The target is a glyoxalase-like domain-containing protein from Actinomycetes.

Target sequence: MILSRLSGAGSGFQTHFIAYRPGIDCHQPEALADFWCAALGFAVIERTAEFVSIGSPALRGEGGLMRSAGEGSGTPILTFARVPEGKGVKNRLHLDLTPHGVSQEEEVRRLIILGARPIDIGQGIQEWVVMADPEGNEFCVLPDR

Starting binder: MSEAERRLRRLLEAAKNNGWAISKIDGDRYRLFKRVSPNFSLAIDAVLDPDDTFELRIRPVRH

Modelled complex:
């Protein structure tokens, strides 16, 4: 496996990190990964006894994780890791999703069909819709573009 | 099959897996139905449009 260095020259800081892959702790990685695959149009790209990783279907096969991590592609990958504890408080990190080609309302309806639900966590009247995935992880559907 | 029909078929399969009852109303229209609580149900209509898209419309149902 060969990793490429990413350049941070634009900000004046240098980094030796080559990628990031948000991890989501959950009770049922397979089921939660299926929801997010359907929501984002992703596929499972890696599976072990402990976790499931999803990303663009183009990442399936040999070298896909390397292409995402090390070549400046920036292609998102999500990893769902099994943990025994439940969610007791709201998350402090969440996804923001921007619909394209379809209205915000239609994407919200599609996500409800897939198993998400709109929630009220005290945000008030906003242009974005706060939702929970099937395990209660909060995320936002922004106004469409 | 068109791309919109393919996307709709995938959505309907996911809906079945999430407890929605699905009925075909007529050629281009489907109704997805799910009881949300003892007193409320949710209905969503999926309608194929001639421009290779589909629309989702909420139909509130009370009991």
């Amino acid at each position: 496996m060969i990793l490429s260095r990413l350049s941070g020259a634009g900000s004046g800081f240098q980094t030796h990190f080559i990628a990031y892959r948000p991890g989501i702790d959950c009770h049922q990685p397979e089921a939660l990964a299926d929801f997010w695959c359907a929501a984002l149009g992703f596929a499972v790209i890696e599976r072990t006894a402990e976790f499931v990783s999803i990303g663009s279907p183009a990442l399936r096969g040999e070298g896909g994780l390397m292409r995402s991590a090390g070549e400046g592609s920036g292609t998102p990958i999500l990893t769902f890791a099994r943990v025994p504890e439940g969610k007791g408080v709201k998350n402090r990190l969440h996804l923001d999703l921007t619909p394209h080609g379809v209205s915000q309302e239609e994407e919200v309806r599609r996500l409800i069909i897939l198993g998400a639900r709109p929630i009220d966590i005290g945000q008030g009247i906003q242009e974005w819709v706060v939702m929970a995935d099937p395990e209660g992880n909060e995320f936002c559907v922004l106004p469409d573009r | 099959m068109s791309e919109a029909e393919r996307r709709l078929r995938r959505l309907l399969e996911a809906a079945k897996n999430n407890g929605w009852a699905i009925s075909k109303i007529d050629g281009d229209r489907y109704r997805l139905f799910k009881r949300v609580s003892p007193n409320f149900s949710l209905a969503i209509d999926a309608v194929l449009d001639p421009d290779d898209t589909f629309e989702l419309r909420i139909r509130p149902v009370r009991h």

Every structure and every change in binding described here is a computer prediction, not a measurement.

What does N18I do to the binder? N18, on its first helix, rests against the target's L114 and hydrogen-bonds to that residue's backbone.

Result: The mutant is expected to be a weaker binder, and it cannot be placed reliably on the target. Isoleucine's side chain cannot form hydrogen bonds, so the loss of that polar link is a plausible cause.

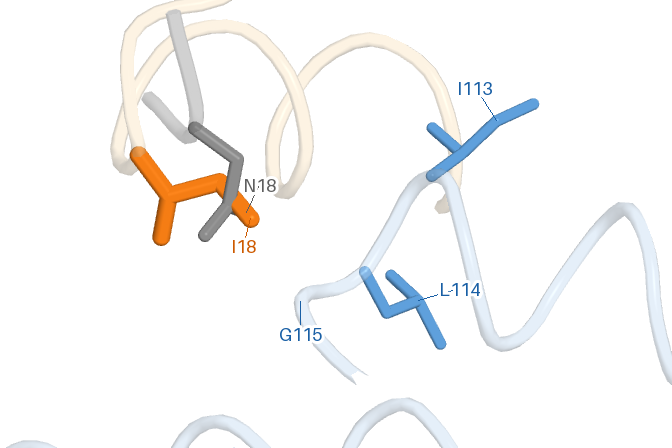
N18I near the target's I113, L114 and G115, with the old side chain gray, the new one orange and target residues blue. The close-ups each come from a single predicted structure, whose polar contacts are dashed; a bond that most other predictions lack is treated as absent in the text.

How does I58E fare? The binder's I58, on strand 4, lies against the target's R109.

Result: A stronger binder is expected, and this mutant becomes the parent. E58 still touches R109, and the binder's I44 now reaches it too, while its L11 loses the target's R110. A negative charge probably suits the arginine's surroundings, although no salt bridge appears.

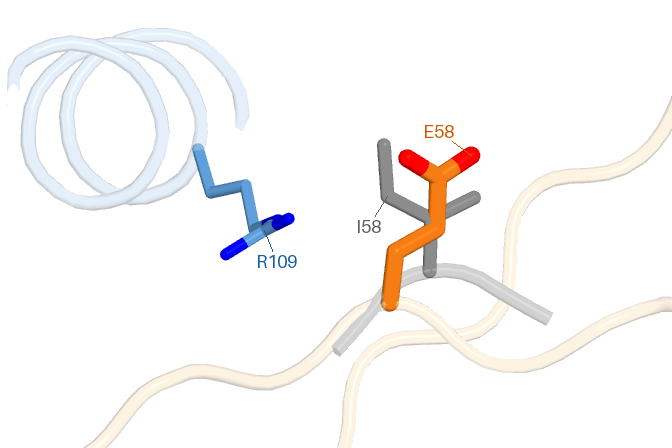
I58E beside the target's R109.

What about F54Y, on the same strand? The binder's F54 only grazes the target's E106.

Result: Binding is expected to weaken, and the mutant's position on the target is uncertain. So faint a contact does not explain why an added hydroxyl should matter.

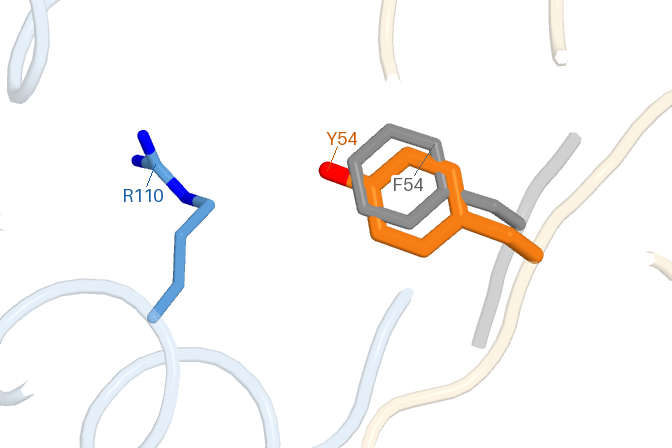
F54Y with the target's R110.

What happens with L56F? The binder's L56, also on strand 4, nestles against the target's R109, R110 and I113, and makes backbone hydrogen bonds to E106 and R109.

Result: This is expected to be a much weaker binder, with no dependable model of the complex. Phenylalanine is hydrophobic too, so the trouble may be shape: a broad, rigid ring where leucine fitted closely.

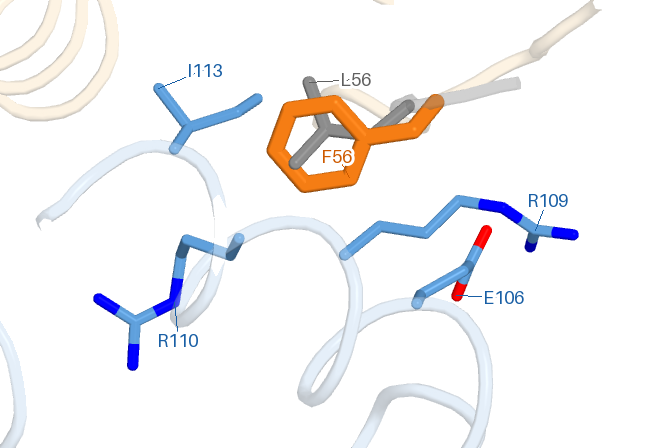
L56F among the target's E106, R109, R110 and I113.

How do V36W and F40D work out together? Neither the binder's V36, on strand 2, nor its F40, on strand 3, has a lasting contact with the target.

Result: The pair is expected to give a much stronger binder, the new parent. W36 lies against the target's I112 and R117, D40 forms a salt bridge with R117, and the binder's L42 now meets I112. The interface has spread, pairing a large ring and an opposite charge with the same arginine. Either mutation, or both, could account for the gain.

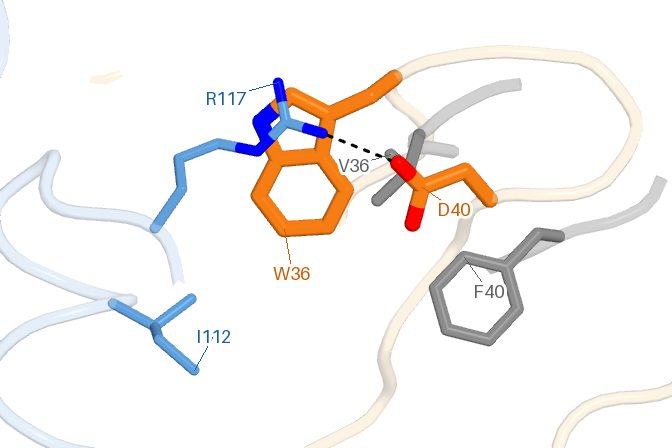
V36W and F40D with the target's I112 and R117.

What does L56Y do? The binder's L56 still sits against the target's R109, R110 and I113, with backbone hydrogen bonds to E106 and R109.

Result: Expect a far weaker binder. Y56 touches all of those residues, but the backbone hydrogen bonds disappear and the binder's W36 loses the target's I112. The ring may hold the strand away from the target's helix, which would also fit L56F.

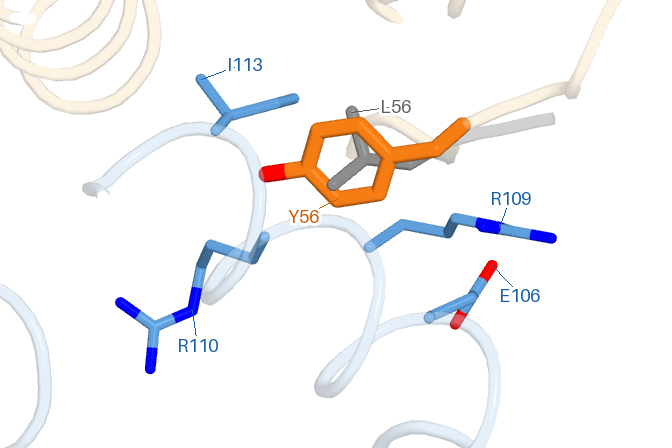
L56Y among the target's E106, R109, R110 and I113.

How does the binder respond to W20L? Its W20, in a loop, covers the target's I112 and I113 and hydrogen-bonds to the backbone of I113.

Result: Predicted binding falls sharply, and no reliable placement emerges. Leucine keeps the greasy character but lacks both tryptophan's broad face and its ring NH, and either could matter.

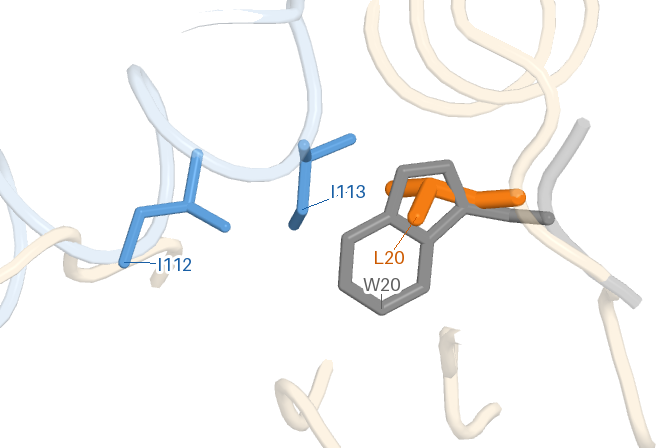
W20L laid onto the parent's pose, with the target's I112 and I113.

What comes of combining I44W, F54L and L56Y? The binder's I44, on strand 3, touches the target's R109 and I113. F54 has no stable contact in this parent, and L56 holds its place against R109, R110 and I113, backbone hydrogen bonds included.

Result: The combination is expected to be a much weaker binder. W44 adds the target's I112, L54 brushes E106, and the binder's R7 gains a salt bridge to E106. But Y56 touches only E106 and R109, without the backbone bonds, and the binder's L11, N18 and L32 lose interactions around I113 and L114. L56Y was damaging alone, so it may be enough to explain this.

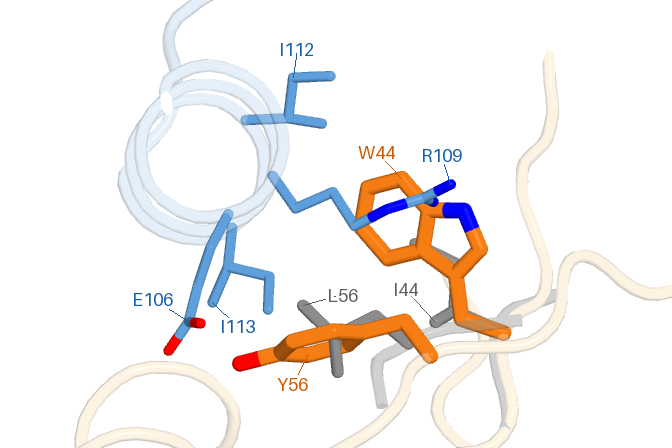
L56Y and I44W with the target's E106, R109, I112 and I113, the old binder laid onto the new pose.

And W20I with F54Y? The binder's W20 spans the target's I112 and I113 and hydrogen-bonds to the latter's backbone, while F54 makes no consistent contact.

Result: A far weaker binder is expected. I20 keeps only the contact with I113, and Y54 skims the target's E106 and R110. New interactions, including a salt bridge from the binder's E58 to R109, do not compensate. The loss of tryptophan is a likely cause, as in W20L, though F54Y also hurt alone.

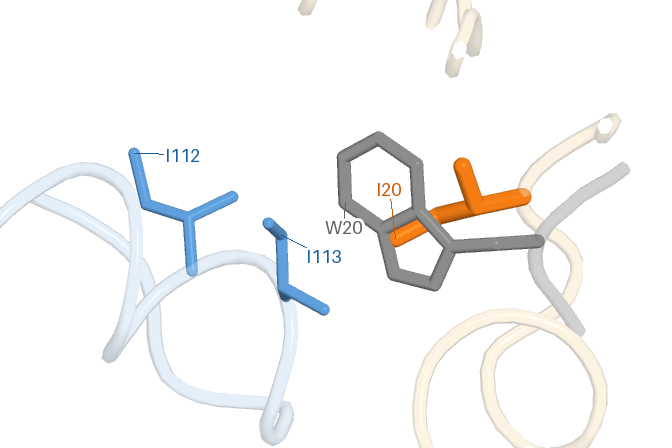
W20I with the target's I112 and I113.

What is the effect of W36Y? The binder's W36 rests on the target's I112 and R117.

Result: The mutant is expected to bind more weakly. Y36 loses R117 and hardly reaches I112, and the binder's L42 loses I112 as well. A single ring seems too small to span this patch, which suggests that tryptophan contributed to the earlier gain.

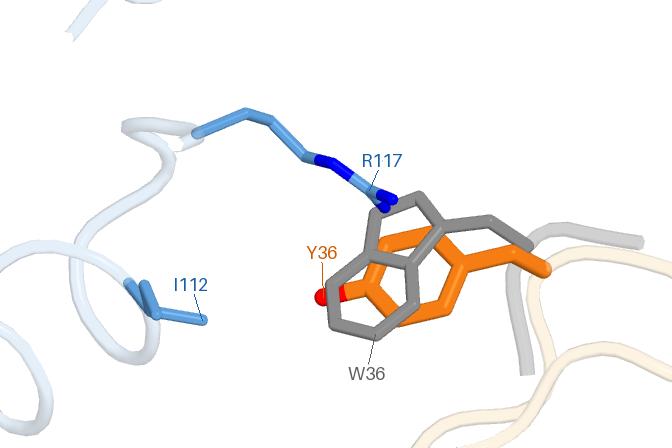
W36Y with the target's I112 and R117.

How do A15G, L42M and E55T fare as a set? The binder's A15, on the first helix, grazes the target's I113. L42, on strand 3, touches I112, and E55, on strand 4, sits near the like-charged E106.

Result: This mutant is expected to be a stronger binder and takes over as the parent. G15 still grazes I113, M42 stays against I112, and the neutral T55 lightly touches E106. Relief of charge repulsion is a reasonable explanation, but the mutations were not tested separately.

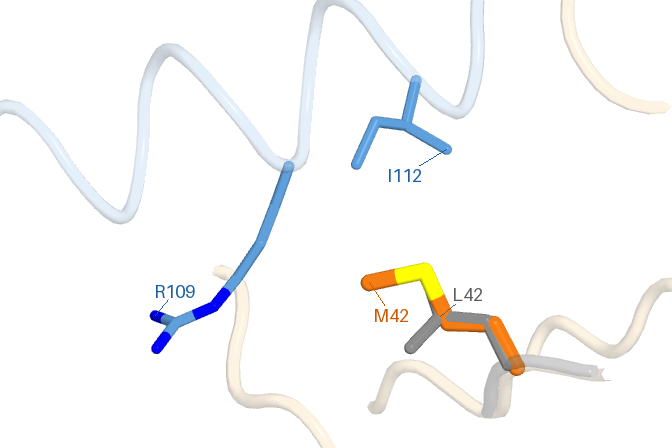
L42M with the target's R109 and I112.

What follows from D40F and R57G? The binder's D40 forms the salt bridge to the target's R117, and R57, on strand 4, only brushes R109.

Result: The prediction is a much weaker binder. F40, the starting residue restored, finds no lasting contact, the binder's W36 loses R117, and G57 remains marginal at R109. Letting go of R117 probably matters, though glycine could also loosen the strand.

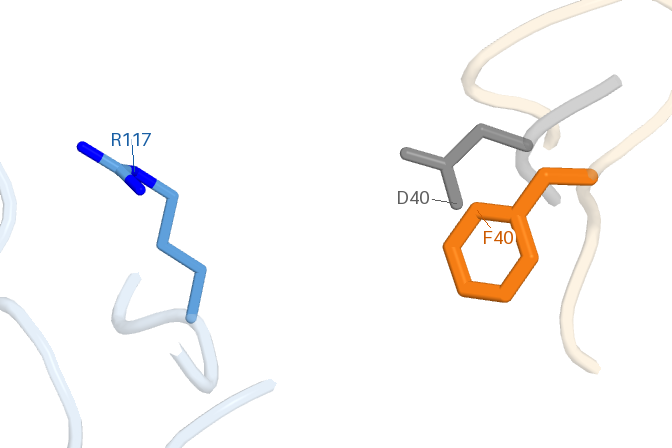
D40F with the target's R117.

What about W36F? In this parent, the binder's W36 again lies across the target's I112 and R117.

Result: It is expected to be a weaker binder. Like tyrosine, F36 misses R117 and only skims I112. The shared result points to ring size rather than tyrosine's hydroxyl.

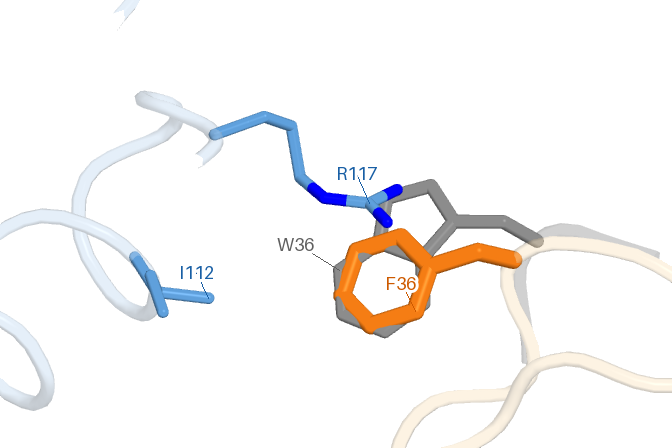
W36F with the target's I112 and R117.

What does H63Q do? H63 ends the binder's chain and has no persistent contact with the target.

Result: Predicted binding is essentially unchanged, and the parent is kept. Q63 also stays clear of the target, so it has little evident means of affecting the interface.

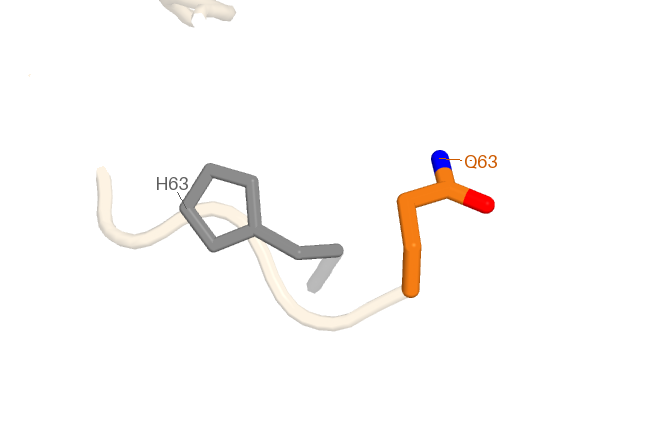
H63Q, with no target residue close enough to draw.

How does the trio D40P, T55A and R57Q turn out? The binder's D40 pairs with the target's R117, while T55 and R57 just brush E106 and R109, respectively.

Result: Binding is expected to be much weaker. A55 and Q57 keep those faint contacts, but P40 has no steady partner. The lost salt bridge is the clearest change, and proline may also distort the strand, though no one mutation can be singled out.

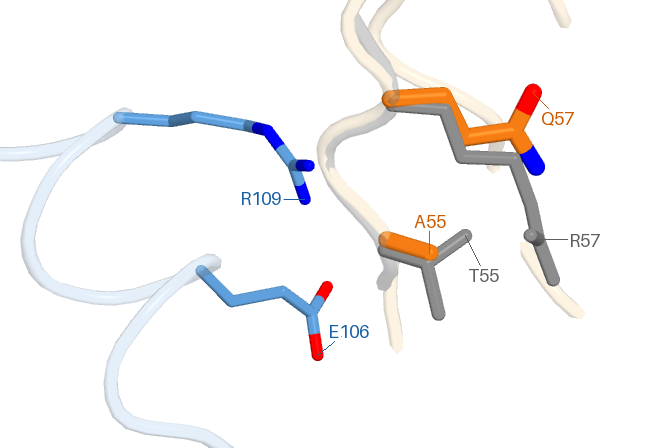
T55A and R57Q with the target's E106 and R109.

What happens with N18H, R57Y and E58H? The binder's N18 now hydrogen-bonds to the backbone of the target's I113, and R57 and E58 each touch R109 only lightly.

Result: Together they are expected to make a far weaker binder. H18 shifts its hydrogen bond to the backbone of the target's L114 and lies against L114 and G115. Y57 grazes R109, and H58 rests on it. These contacts do not explain the drop, although losing the negative charge near R109 may contribute.

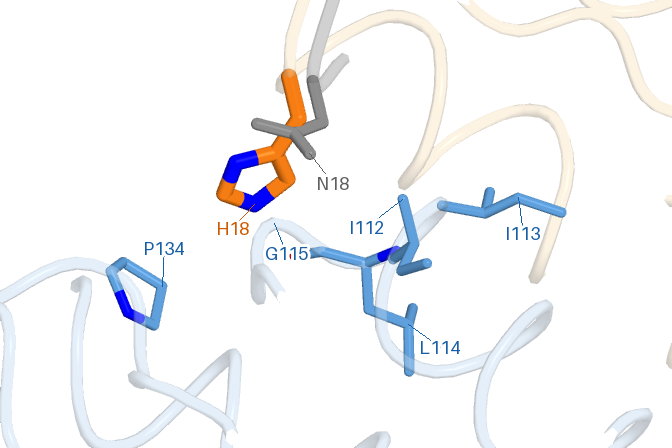
N18H with the target's I112, I113, L114, G115 and P134.

How do L32Y and L56E play out? The binder's L32, on strand 2, touches the target's I113. L56 contacts R109, R110 and I113, with a backbone hydrogen bond to R109.

Result: A much weaker binder is expected. Y32 stays against I113, and E56 keeps R109 and the hydrogen bond but loses R110 and I113. The binder's W36 also loses the target's I112, and its R7 ends up near the like-charged R110. Despite the neighboring arginines, position 56 appears to need a hydrophobic side chain, though L32Y may share the blame.

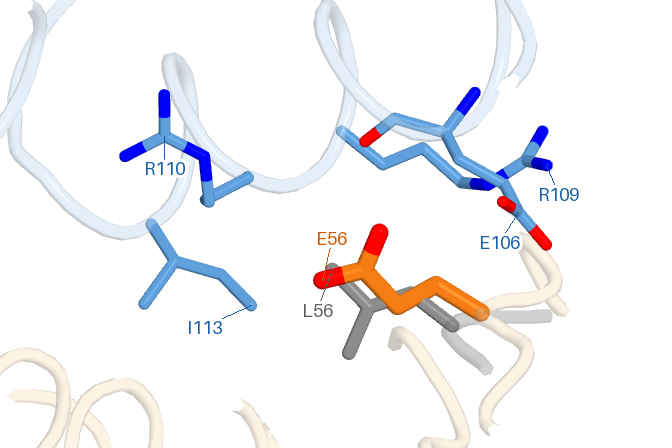
L56E among the target's E106, R109, R110 and I113.

What do M42V, I44A and F54S do together? The binder's M42 meets the target's I112, I44 lies against R109 and I113, and F54 grazes E106.

Result: This mutant is expected to be a much weaker binder, and its placement is uncertain. All three side chains shrink, which probably strips away hydrophobic surface and may also undermine the binder's own fold.

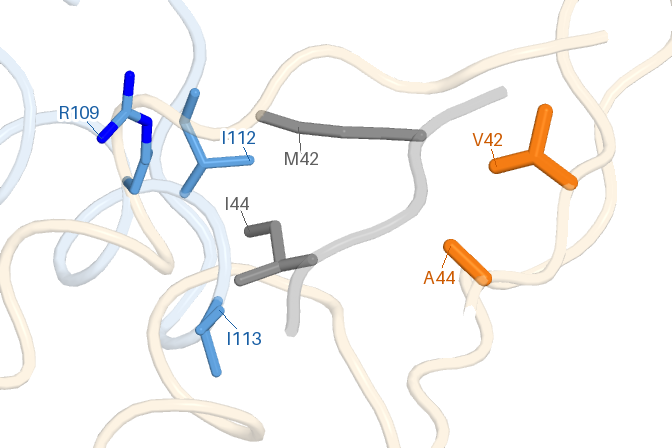
I44A and M42V laid onto the parent's pose, with the target's R109, I112 and I113.

What is the outcome of D40E, L56I and R57G? The binder's D40 holds the salt bridge to the target's R117, and R57 brushes R109. L56 sits against R109, R110 and I113 and hydrogen-bonds to R109 through its backbone.

Result: Predicted binding is far weaker. E40 keeps the charge but not the salt bridge. I56 retains R110 and I113 yet loses R109 and the hydrogen bond, G57 only skims E106 and R109, and the binder's L11 loses R110. Length and branching seem to matter even in conservative swaps, though their effects cannot be separated from the glycine's.

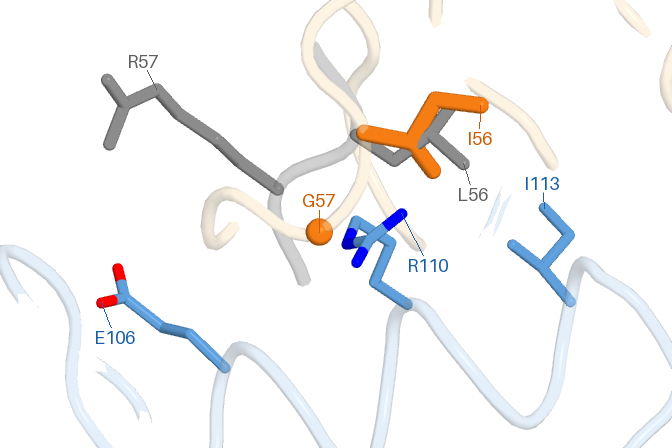
L56I and R57G with the target's E106, R110 and I113, the old binder laid onto the new pose.

The best design overall carries I58E, V36W, F40D, A15G, L42M and E55T. It is expected to be a much stronger binder than the starting design, and its interface is predicted with confidence.

Final binder: MSEAERRLRRLLEAGKNNGWAISKIDGDRYRLFKRWSPNDSMAIDAVLDPDDTFTLRERPVRH

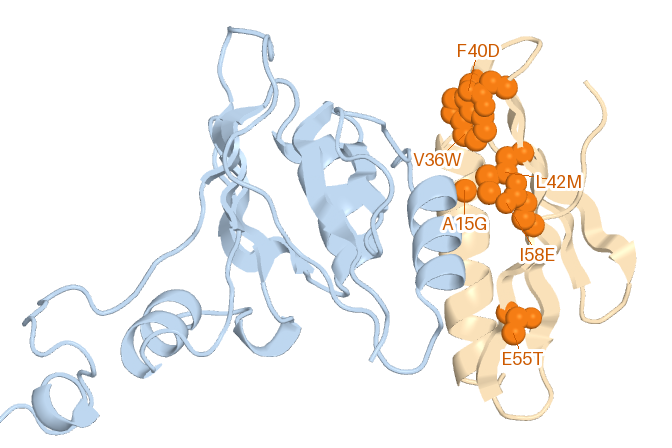
The final complex, with the target pale blue, the binder pale orange and the side chains that differ from the start as orange spheres.

For this target, the predictions favor a close hydrophobic fit around the helical residues I112 and I113 and the neighboring R109 and R110. The binder's L11, L32, M42, I44 and L56 supply it. Position 56 does best as leucine, whose backbone also hydrogen-bonds to R109. Tryptophan is favored at 20, where it covers both target isoleucines and bonds to the backbone of I113, and at 36, where it spans I112 and R117.

Around that center, the predictions favor asparagine at binder position 18 for a hydrogen bond to the target's backbone, aspartate at 40 for the salt bridge to R117, and glutamate at 58 near R109. A neutral residue at 55, beside the target's E106, is more tentatively supported. They argue against rings at 56, smaller replacements for either tryptophan, and tyrosine at 54. From combined mutations only, they also discourage a charge at 56, replacing D40, and trimming the hydrophobic side chains of the strands.